The target is a YbjQ family protein from Micrococcales, or possibly one domain of it.

Target sequence: MSDQPAPQRGPDWRTAGWPIPVTTAFDFPDLEVRTTIGAVSGVYATSLGLARGVSASFSALARGEVVDMTALLAEARHHALQRVVGEAQRHGGNALLGVRFDSNEVGQGQIIEIHCYGTAVVVGARRP

The binder is an antibody Fv, numbered sequentially along each chain. Its heavy- and light-chain residues carry the prefixes H: and L:, while target residues have none.

Starting design: VH: EVQLQESGTELVKPGASVKISCKASGYDIEVHQLHWVKQRPEQGLEWIGYIFPAAETIKYNEKFKVKATLTADQSSSTAYMQLNSLTSEDSAVYFCKRNESYDGDDRYWGQGTTLTVSS VL: DIELTQSPSSLSASLGGKVTITCKASQDIFNLLGWYQHKPGKGPRLLIHYEGSSGPGIPSRFRGSGSGRDYSFSISNLEGGDIATYYCLQQWYTLTFGGGTKLEIK

Structure prediction before any mutation:
Amino acid sequence: MSDQPAPQRGPDWRTAGWPIPVTTAFDFPDLEVRTTIGAVSGVYATSLGLARGVSASFSALARGEVVDMTALLAEARHHALQRVVGEAQRHGGNALLGVRFDSNEVGQGQIIEIHCYGTAVVVGARRP
Amino acid sequence: EVQLQESGTELVKPGASVKISCKASGYDIEVHQLHWVKQRPEQGLEWIGYIFPAAETIKYNEKFKVKATLTADQSSSTAYMQLNSLTSEDSAVYFCKRNESYDGDDRYWGQGTTLTVSS
Amino acid sequence: DIELTQSPSSLSASLGGKVTITCKASQDIFNLLGWYQHKPGKGPRLLIHYEGSSGPGIPSRFRGSGSGRDYSFSISNLEGGDIATYYCLQQWYTLTFGGGTKLEIK
């Protein structure tokens, strides 16, 4: 009984390589939301014409390589989330809740937009 | 409003340790990253690391992770940086700095602590 | 690590003139880049906040612009009080400083 390890917070989950904690959930188990700043969003758009004919890693496309749409979309989602994390920090948020993504085709399918949004908050340690 | 007040000038001998303080007022020290920066004339500004108490996160520049130890005491609203095994290369001005925010009213640097290490 | 390449490393200009300093990041930093003035014996002073916004009480002759990886900063109508070292600083992840630009006025 006395040998039980202290509760672990899990490796890297709080920041997971981000400057602030990020979650798709609406709370953090061991953090208390002290202030809700508000909704933040970010958009990343890419041209499918550029993806087919130039690069994006654009040098690979310029060499005539087959477009990997899965990798392109994964990179776009990552970039969109990076922008939302930046917006949260800009507004004084120290954490990001409720992260969601939407994808749209615009310009007659020539452009893919990735929208990312969430709620910027200020969190602190839970108190009794 | 926000104010960061550092400890005063330190004169120490090689091999010793020193603990520099940064007292925060006007905000809750727990909820923002507090960074430490080393300044020497020939080297410009170097980032040492930050402490983010709410997220229980401390990040160090690899160059400094053996040299420096960052802590914070919420009850006194004070962050600390301990520098160990001092050499003349550690003589510098050390700043604490809070993350800036969008409102643009950001003078979030301490006044600096001059550390002199001399034999 | 995010690198900031600041150019030029030094400048010499006349009173009333204009100078421009550039800062290029090794990756997108999402407009979380500021410009600071540093004089010996004092802490750095924020001039330009994210996305080119001026810090509090900063004259409009200090201007910043840029996005992605490429940022610029200018000072017009140079005054003797502008003699200082200027730094770009990114705050996206950790902190990274440009190498600095020493400004001299003839």
């Amino acid at each position: 009984m006395s040998d039980q390890p202290a509760p672990q917070r899990g490796p890297d989950w709080r920041t997971a390589g981000w400057p602030i904690p990020v979650t798709t959930a609406f709370d953090f188990p061991d953090l208390e939301v002290r202030t809700t700043i508000g909704a933040v969003s970010g958009v990343y758009a890419t041209s499918l014409g550029l993806a087919r004919g130039v690069s994006a890693s654009f040098s690979a496309l310029a060499r005539g390589e087959v477009v990997d749409m899965t990798a392109l979309l994964a990179e776009a989602r990552h970039h969109a989330l990076q922008r939302v994390v930046g917006e949260a920090q800009r507004h004084g948020g120290n954490a990001l809740l409720g992260v969601r993504f939407d994808s749209n085709e615009v310009g007659q399918g020539q452009i893919i937009e990735i929208h990312c949004y969430g709620t910027a908050v200020v969190v602190g340690a839970r108190r009794p | 409003e926000v104010q960061l007040q550092e400890s005063g000038t330190e004169l120490v001998k090689p091999g010793a340790s020193v603990k520099i303080s940064c007292k925060a007022s006007g905000y809750d020290i727990e909820v923002h990253q507090l960074h430490w920066v080393k300044q020497r004339p020939e080297q410009g500004l170097e980032w040492i690391g930050y402490i983010f108490p709410a997220a229980e996160t401390i990040k160090y520049n690899e160059k400094f992770k053996v040299k420096a130890t960052l802590t914070a005491d919420q009850s006194s609203s004070t962050a600390y940086m301990q520098l160990n095994s001092l050499t003349s290369e550690d003589s510098a001005v050390y700043f604490c700095k809070r993350n800036e925010s969008y409102d643009g009213d950001d003078r979030y640097w301490g006044q600096g602590t001059t550390l002199t290490v001399s034999s | 690590d995010i690198e900031l390449t600041q150019s030029p490393s030094s400048l010499s200009a006349s009173l009333g003139g204009k100078v421009t300093i550039t800062c290029k990041a090794s990756q997108d930093i999402f407009n979380l880049l500021g410009w600071y003035q540093h004089k010996p014996g004092k802490g750095p002073r924020l001039l330009i906040h994210y996305e080119g916004s001026s810090g509090p009480g900063i004259p409009s002759r200090f201007r910043g612009s840029g996005s992605g990886r490429d940022y610029s900063f200018s000072i017009s109508n140079l005054e003797g009080g502008d003699i200082a070292t200027y730094y770009c600083l990114q705050q996206w992840y950790t902190l990274t400083f440009g190498g600095g630009t020493k400004l001299e006025i003839k």

The site includes a helix bearing Q82, R83, Q89 and R90, strands bearing R34, N94 and V122 to A125, and a stretch from W13 to P21. At the start, the heavy chain covers the strands, the light chain lies against the helix, and both reach the W13 to P21 stretch. All structures and effects on binding described here are computed, not measured.

## Mutant 1: H:N99→R and H:E100→F

Predicted binding improves after H:N99→R and H:E100→F, both in CDR-H3. H:N99 has no steady contact, whereas the arginine just reaches Q89. H:E100 grazes Q89, and the phenylalanine finds no steady partner. Such faint contacts do not explain the gain, and neither mutation can be credited alone. Both enter the running best.

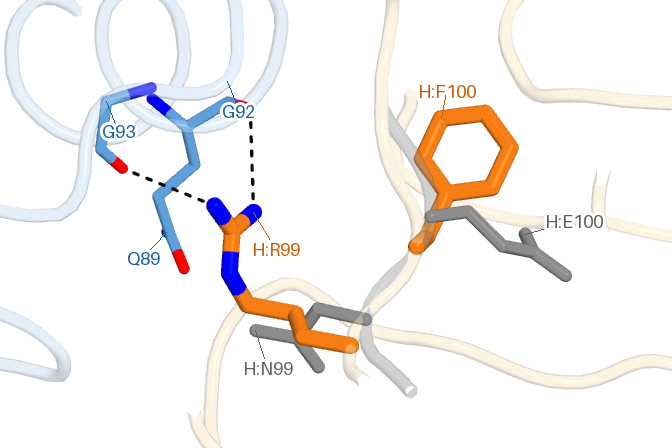
H:N99→R and H:E100→F with target Q89, G92 and G93, showing old side chains in gray, new ones in orange and target residues in blue. Throughout, dashed lines are the polar contacts of just the one model drawn; the text goes by what most predictions agree on, which may be fewer bonds.

## Mutant 2: H:V31→Y and H:Y102→D

With H:V31→Y and H:Y102→D, the modelled complex seems more loosely bound. In the running best, H:V31 of CDR-H1 rests on V122 and hydrogen-bonds to N94 through its backbone, while H:Y102 of CDR-H3 lies against H91. The mutant has no reliable pose. Tyrosine may crowd the valine's place, or aspartate may be a poor substitute for a ring. Neither is kept.

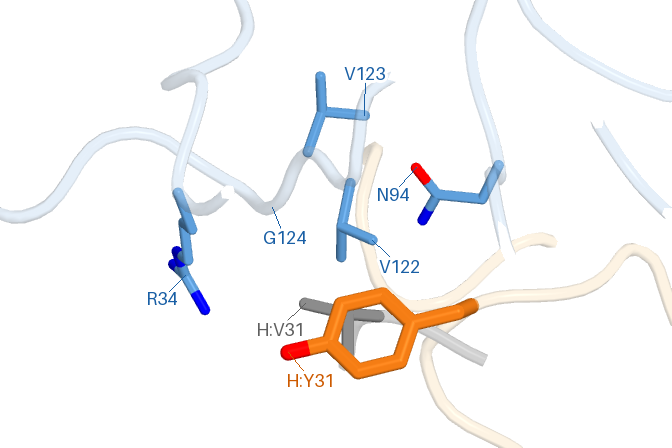
H:V31→Y with target R34, N94, V122, V123 and G124.

## Mutant 3: H:V31→D and L:W92→L

Swapped into the running best, H:V31→D and L:W92→L severely impair predicted binding. The first puts a charge where valine meets the nonpolar V122. The second shrinks a CDR-L3 ring that spans Q82, V85 and G86, from a position whose backbone bonds to Q89. No convincing complex emerges, and both are dropped. Both replacements of H:V31 are consistent with a preference for a small nonpolar residue, but each comes with a second mutation.

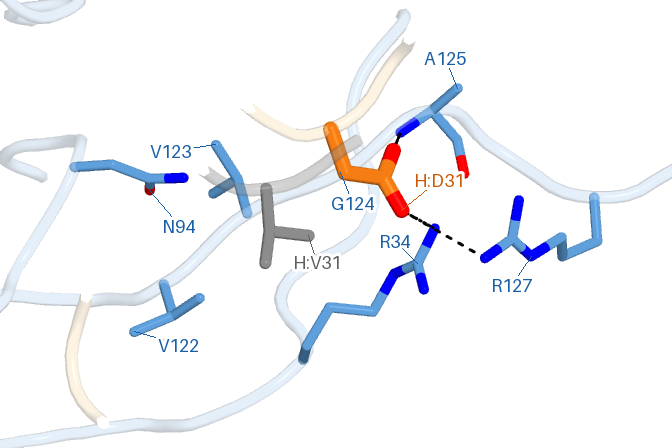
H:V31→D with target R34, N94, V122, V123, G124, A125 and R127.

## Mutant 4: H:E30→K

The H:E30→K mutation seems to hurt predicted binding greatly. This CDR-H1 glutamate forms a salt bridge with R34, lies against G124 and A125, and hydrogen-bonds to the A125 backbone. Lysine cannot accept a hydrogen bond and would bring a positive charge toward R34, which plausibly explains why the mutant finds no dependable pose. The glutamate stays.

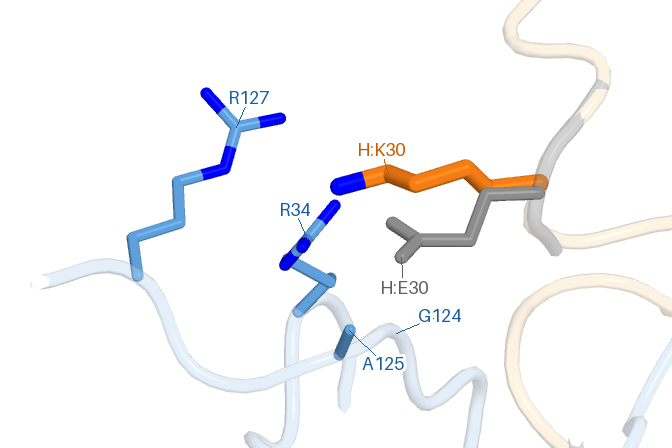
H:E30→K, laid onto the earlier design's pose, with target R34, G124, A125 and R127.

## Mutant 5: H:A54→S and L:Y50→G

For H:A54→S with L:Y50→G, the predicted verdict is a much weaker binder. H:A54 in CDR-H2 sits against G124. L:Y50 in CDR-L2 leans on R90 and hydrogen-bonds to its backbone. Glycine removes that entire side chain, while serine adds a polar group at a close contact. Either could be costly, and the mutant's pose is too uncertain to say more. Both are discarded.

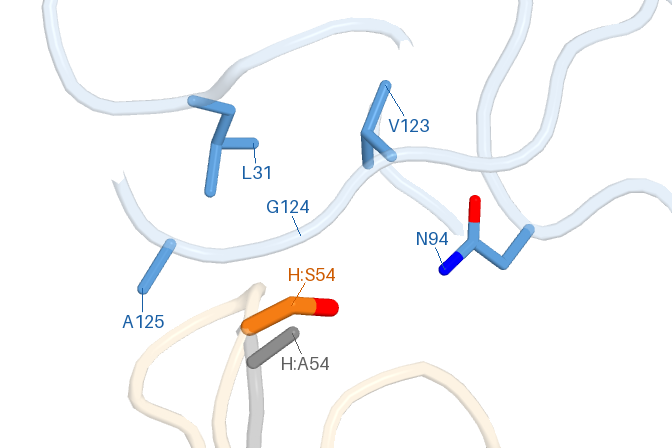
H:A54→S with target L31, N94, V123, G124 and A125.

## Mutant 6: H:D28→S

Following H:D28→S, predicted affinity falls sharply relative to the running best. The CDR-H1 aspartate forms salt bridges with R34 and R127, which a neutral serine cannot reproduce. Losing them may matter in this background, although without a trustworthy pose the cause remains an inference. The aspartate is retained.

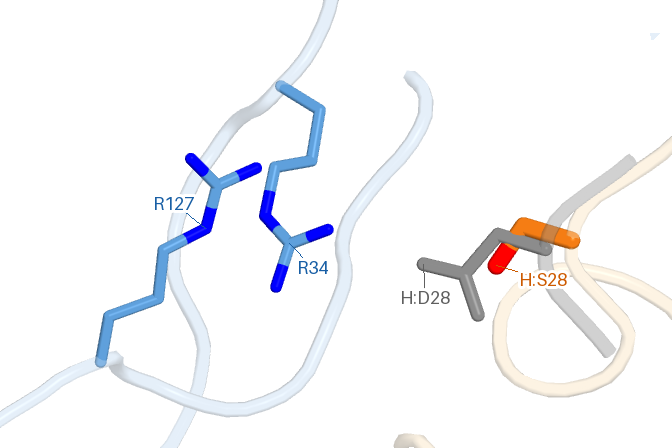
H:D28→S with target R34 and R127.

## Mutant 7: H:F52→Y and L:L32→K

Predicted binding deteriorates markedly after H:F52→Y and L:L32→K. The CDR-H2 phenylalanine touches P21 and N94, and the CDR-L1 leucine touches Q89 and R90. The mutant cannot be placed with confidence. Lysine beside R90 could be repelled, or the tyrosine hydroxyl could lack a partner, but the two effects cannot be separated. Neither mutation goes forward.

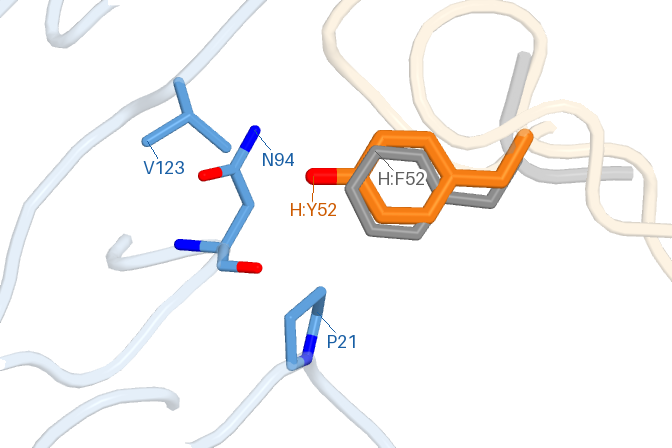
H:F52→Y, laid onto the earlier design's pose, with target P21, N94 and V123.

## Mutant 8: L:N31→E

With L:N31→E, the modelled complex seems more tightly bound. The CDR-L1 asparagine only brushes R90, whereas the longer, charged glutamate forms a salt bridge with R83. An acid appears well suited to this arginine-bearing face of the helix. Elsewhere, H:A55 and H:T57 settle against W13, and the H:A55 backbone bonds to R14. The mutation joins the running best.

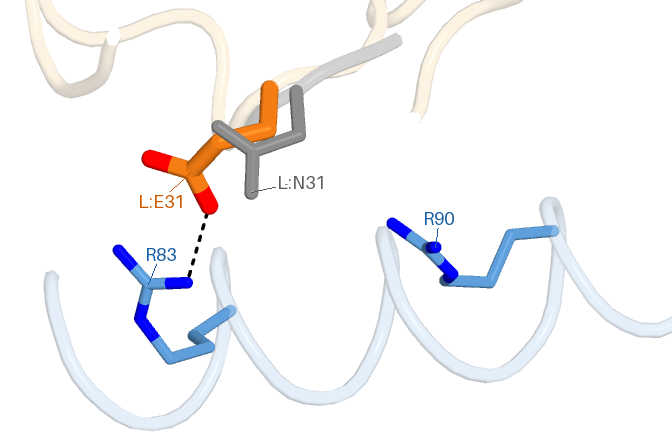
L:N31→E with target R83 and R90.

## Mutant 9: H:R99→M and L:F30→W

Introduced into the running best, H:R99→M and L:F30→W strongly impair predicted binding. H:R99 by now hydrogen-bonds to Q89, a bond that the methionine side chain cannot donate. L:F30 in CDR-L1 fits against H79, Q82 and R83, where tryptophan may be too bulky. No reliable pose is available to distinguish these explanations, and both mutations are set aside.

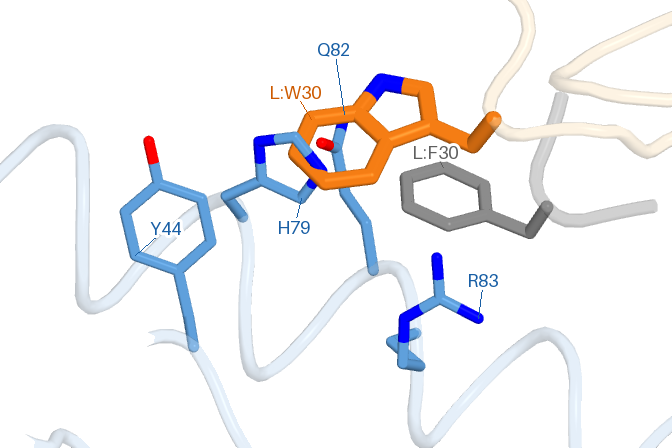
L:F30→W, laid onto the earlier design's pose, with target Y44, H79, Q82 and R83.

## Mutant 10: L:E31→Q

The L:E31→Q mutation seems to hurt predicted binding. Glutamine has nearly the shape of glutamate but no charge. The salt bridge to R83 disappears, with no steady contact in its place. H:A55 and H:T57 also leave W13, and H:T57 loses a hydrogen bond to R14. Since both asparagine and glutamine fare worse here, charge rather than length alone is the likely advantage. L:E31 stays.

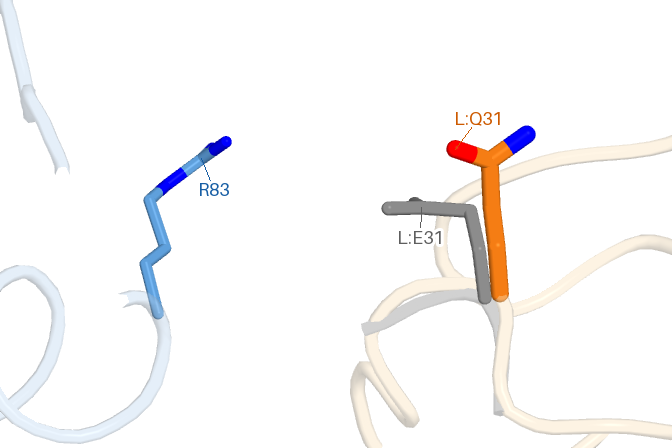
L:E31→Q with target R83.

## Mutant 11: L:E51→F

For L:E51→F, the predicted verdict is a greatly impaired binder. This CDR-L2 glutamate lies against R90 and forms a salt bridge with it. An aromatic ring can in principle stack on arginine, but this mutant yields no credible pose. The lost charge, the added bulk or both may be responsible. The mutation is not adopted.

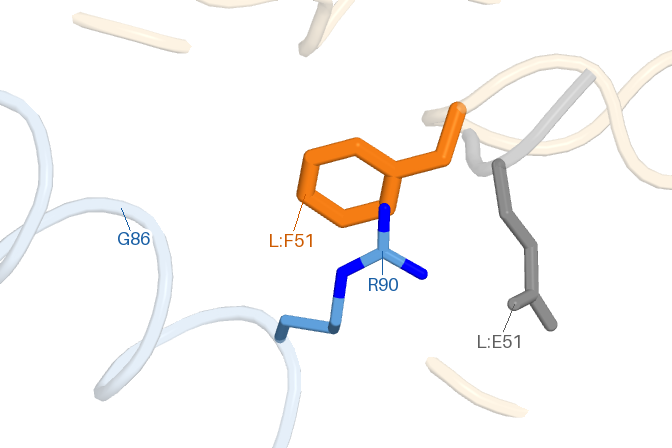
L:E51→F with target G86 and R90.

## Mutant 12: H:I29→F and H:F52→W

Following H:I29→F and H:F52→W, predicted affinity increases over the running best. H:29 in CDR-H1 has no steady target contact before or after. At H:52, phenylalanine touches only N94 in the running best, while tryptophan reaches W13, P21, N94 and V123.

L:W92 also gains contact with P19, V85 and G86 but loses a hydrogen bond to the Q82 backbone, and H:A55 and H:T57 come away from W13. The broader ring plausibly fills the space between W13 and the strands, though an indirect contribution from H:F29 cannot be excluded. Both mutations are carried forward.

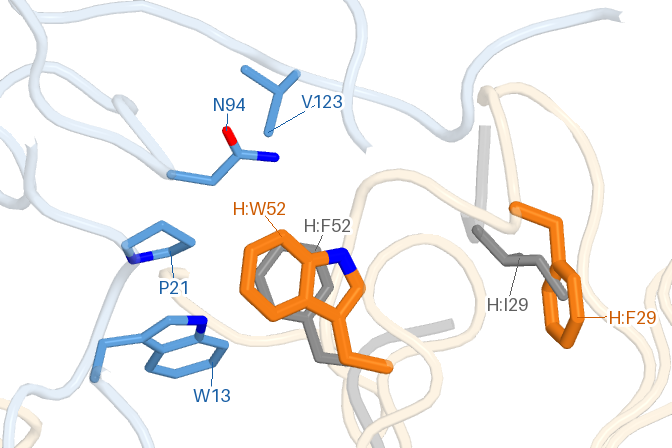
H:F52→W and H:I29→F with target W13, P21, N94 and V123.

## Mutant 13: H:S101→T and L:Q91→E

Predicted binding remains comparable after H:S101→T and L:Q91→E. In CDR-H3, threonine reaches G92, where serine has no steady contact. In CDR-L3, glutamate merely skims Q89, as glutamine does.

H:E30 gains contact with G124, and L:E51 with R90, although L:E51 also nears the like-charged E87. Meanwhile, H:W52 loses V123 and H:F100 loses Q89. These shifts may cancel, and the running best is unchanged.

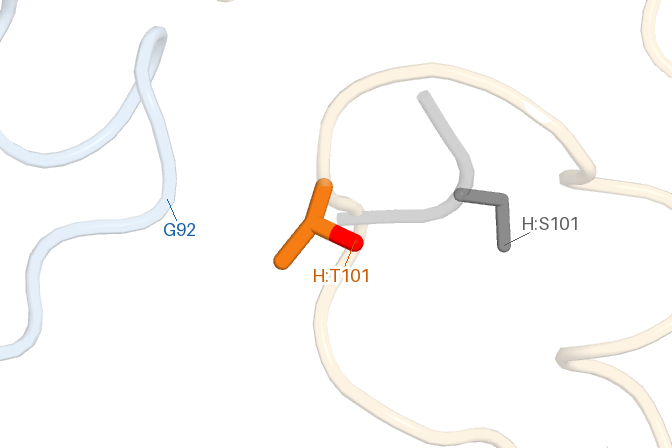
H:S101→T with target G92, the old binder laid onto the new pose.

## Mutant 14: L:F30→L and L:E31→G

With L:F30→L and L:E31→G, the modelled complex seems more loosely bound. Leucine keeps the contacts with Q82 and R83 and the backbone hydrogen bond to R90, but no longer reaches H79. Glycine gives up the glutamate's salt bridges to R83 and R90, and only grazes R90.

L:E51 gains contact with R90, while H:W52 parts from W13 and H:T57 from R14. The decline agrees with the earlier removal of charge at L:31, though the leucine may contribute. Neither mutation is kept.

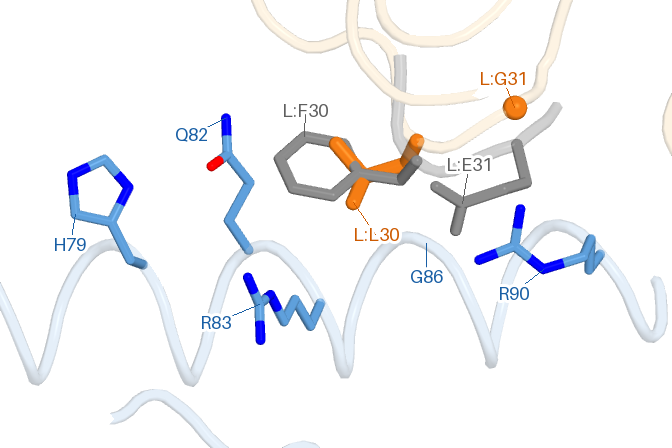
L:F30→L and L:E31→G with target H79, Q82, R83, G86 and R90.

## Mutant 15: H:D28→T and L:Y93→F

Placed in the running best, H:D28→T and L:Y93→F leave predicted binding about the same. In CDR-L3, phenylalanine covers G17, W18 and P19 just as tyrosine does, suggesting that the hydroxyl is dispensable. Threonine loses the salt bridge to R34 and has no steady contact, while H:E30 gains one with G124.

The contrast with H:D28→S shows that an acid is not always required here. The changes adopted since then, the threonine methyl group or the accompanying mutation might compensate, but the contacts do not settle this. The running best stands.

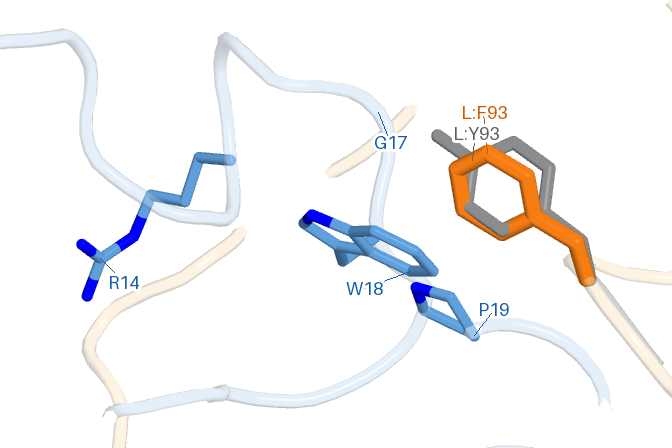
L:Y93→F with target R14, G17, W18 and P19.

## The resulting design

The overall best is mutant 12, carrying H:I29→F, H:F52→W, H:N99→R, H:E100→F and L:N31→E. It is predicted to bind far better than the starting design, and its interface is modelled with confidence.

Final design: VH: EVQLQESGTELVKPGASVKISCKASGYDFEVHQLHWVKQRPEQGLEWIGYIWPAAETIKYNEKFKVKATLTADQSSSTAYMQLNSLTSEDSAVYFCKRRFSYDGDDRYWGQGTTLTVSS VL: DIELTQSPSSLSASLGGKVTITCKASQDIFELLGWYQHKPGKGPRLLIHYEGSSGPGIPSRFRGSGSGRDYSFSISNLEGGDIATYYCLQQWYTLTFGGGTKLEIK

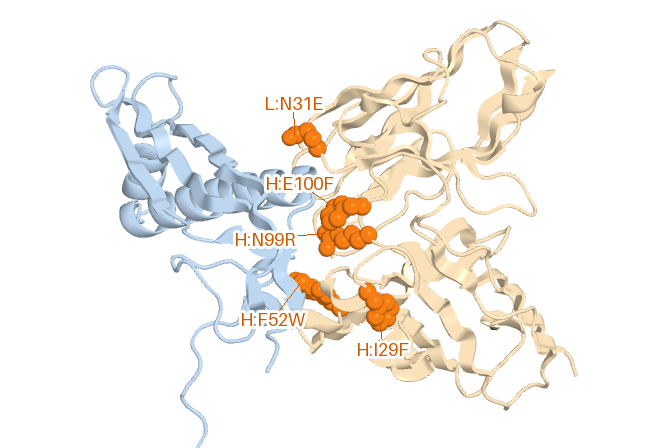
The whole final complex, with the target in pale blue, the binder in pale orange and side chains that differ from the start as orange spheres.

## What the target wants

The predictions favor acids facing the target's arginines: H:E30 at R34, L:E31 at R83 and R90, and L:E51 near R90. Single mutations support all three. Aspartate is the cautious choice at H:28, although threonine is tolerated in one context.

Around these charges, the favored design places rings on broad surfaces: H:W52 against W13, P21, N94 and V123, L:F30 and L:W92 along the helix, L:Y50 on R90, and tyrosine or phenylalanine at L:93 over G17 to P19. H:V31 and H:A54 stay small and nonpolar beside the strands, L:L32 rests on the helix, and H:R99 and H:F100 meet Q89. These preferences are less certain because they come from paired mutations.

The predictions argue against reversing the charge at H:30 or removing it at L:31 or L:51. More tentatively, they discourage a positive charge beside R90, a bulky or charged residue at H:31, shrinking L:Y50 or L:W92, and making L:F30 either larger or smaller.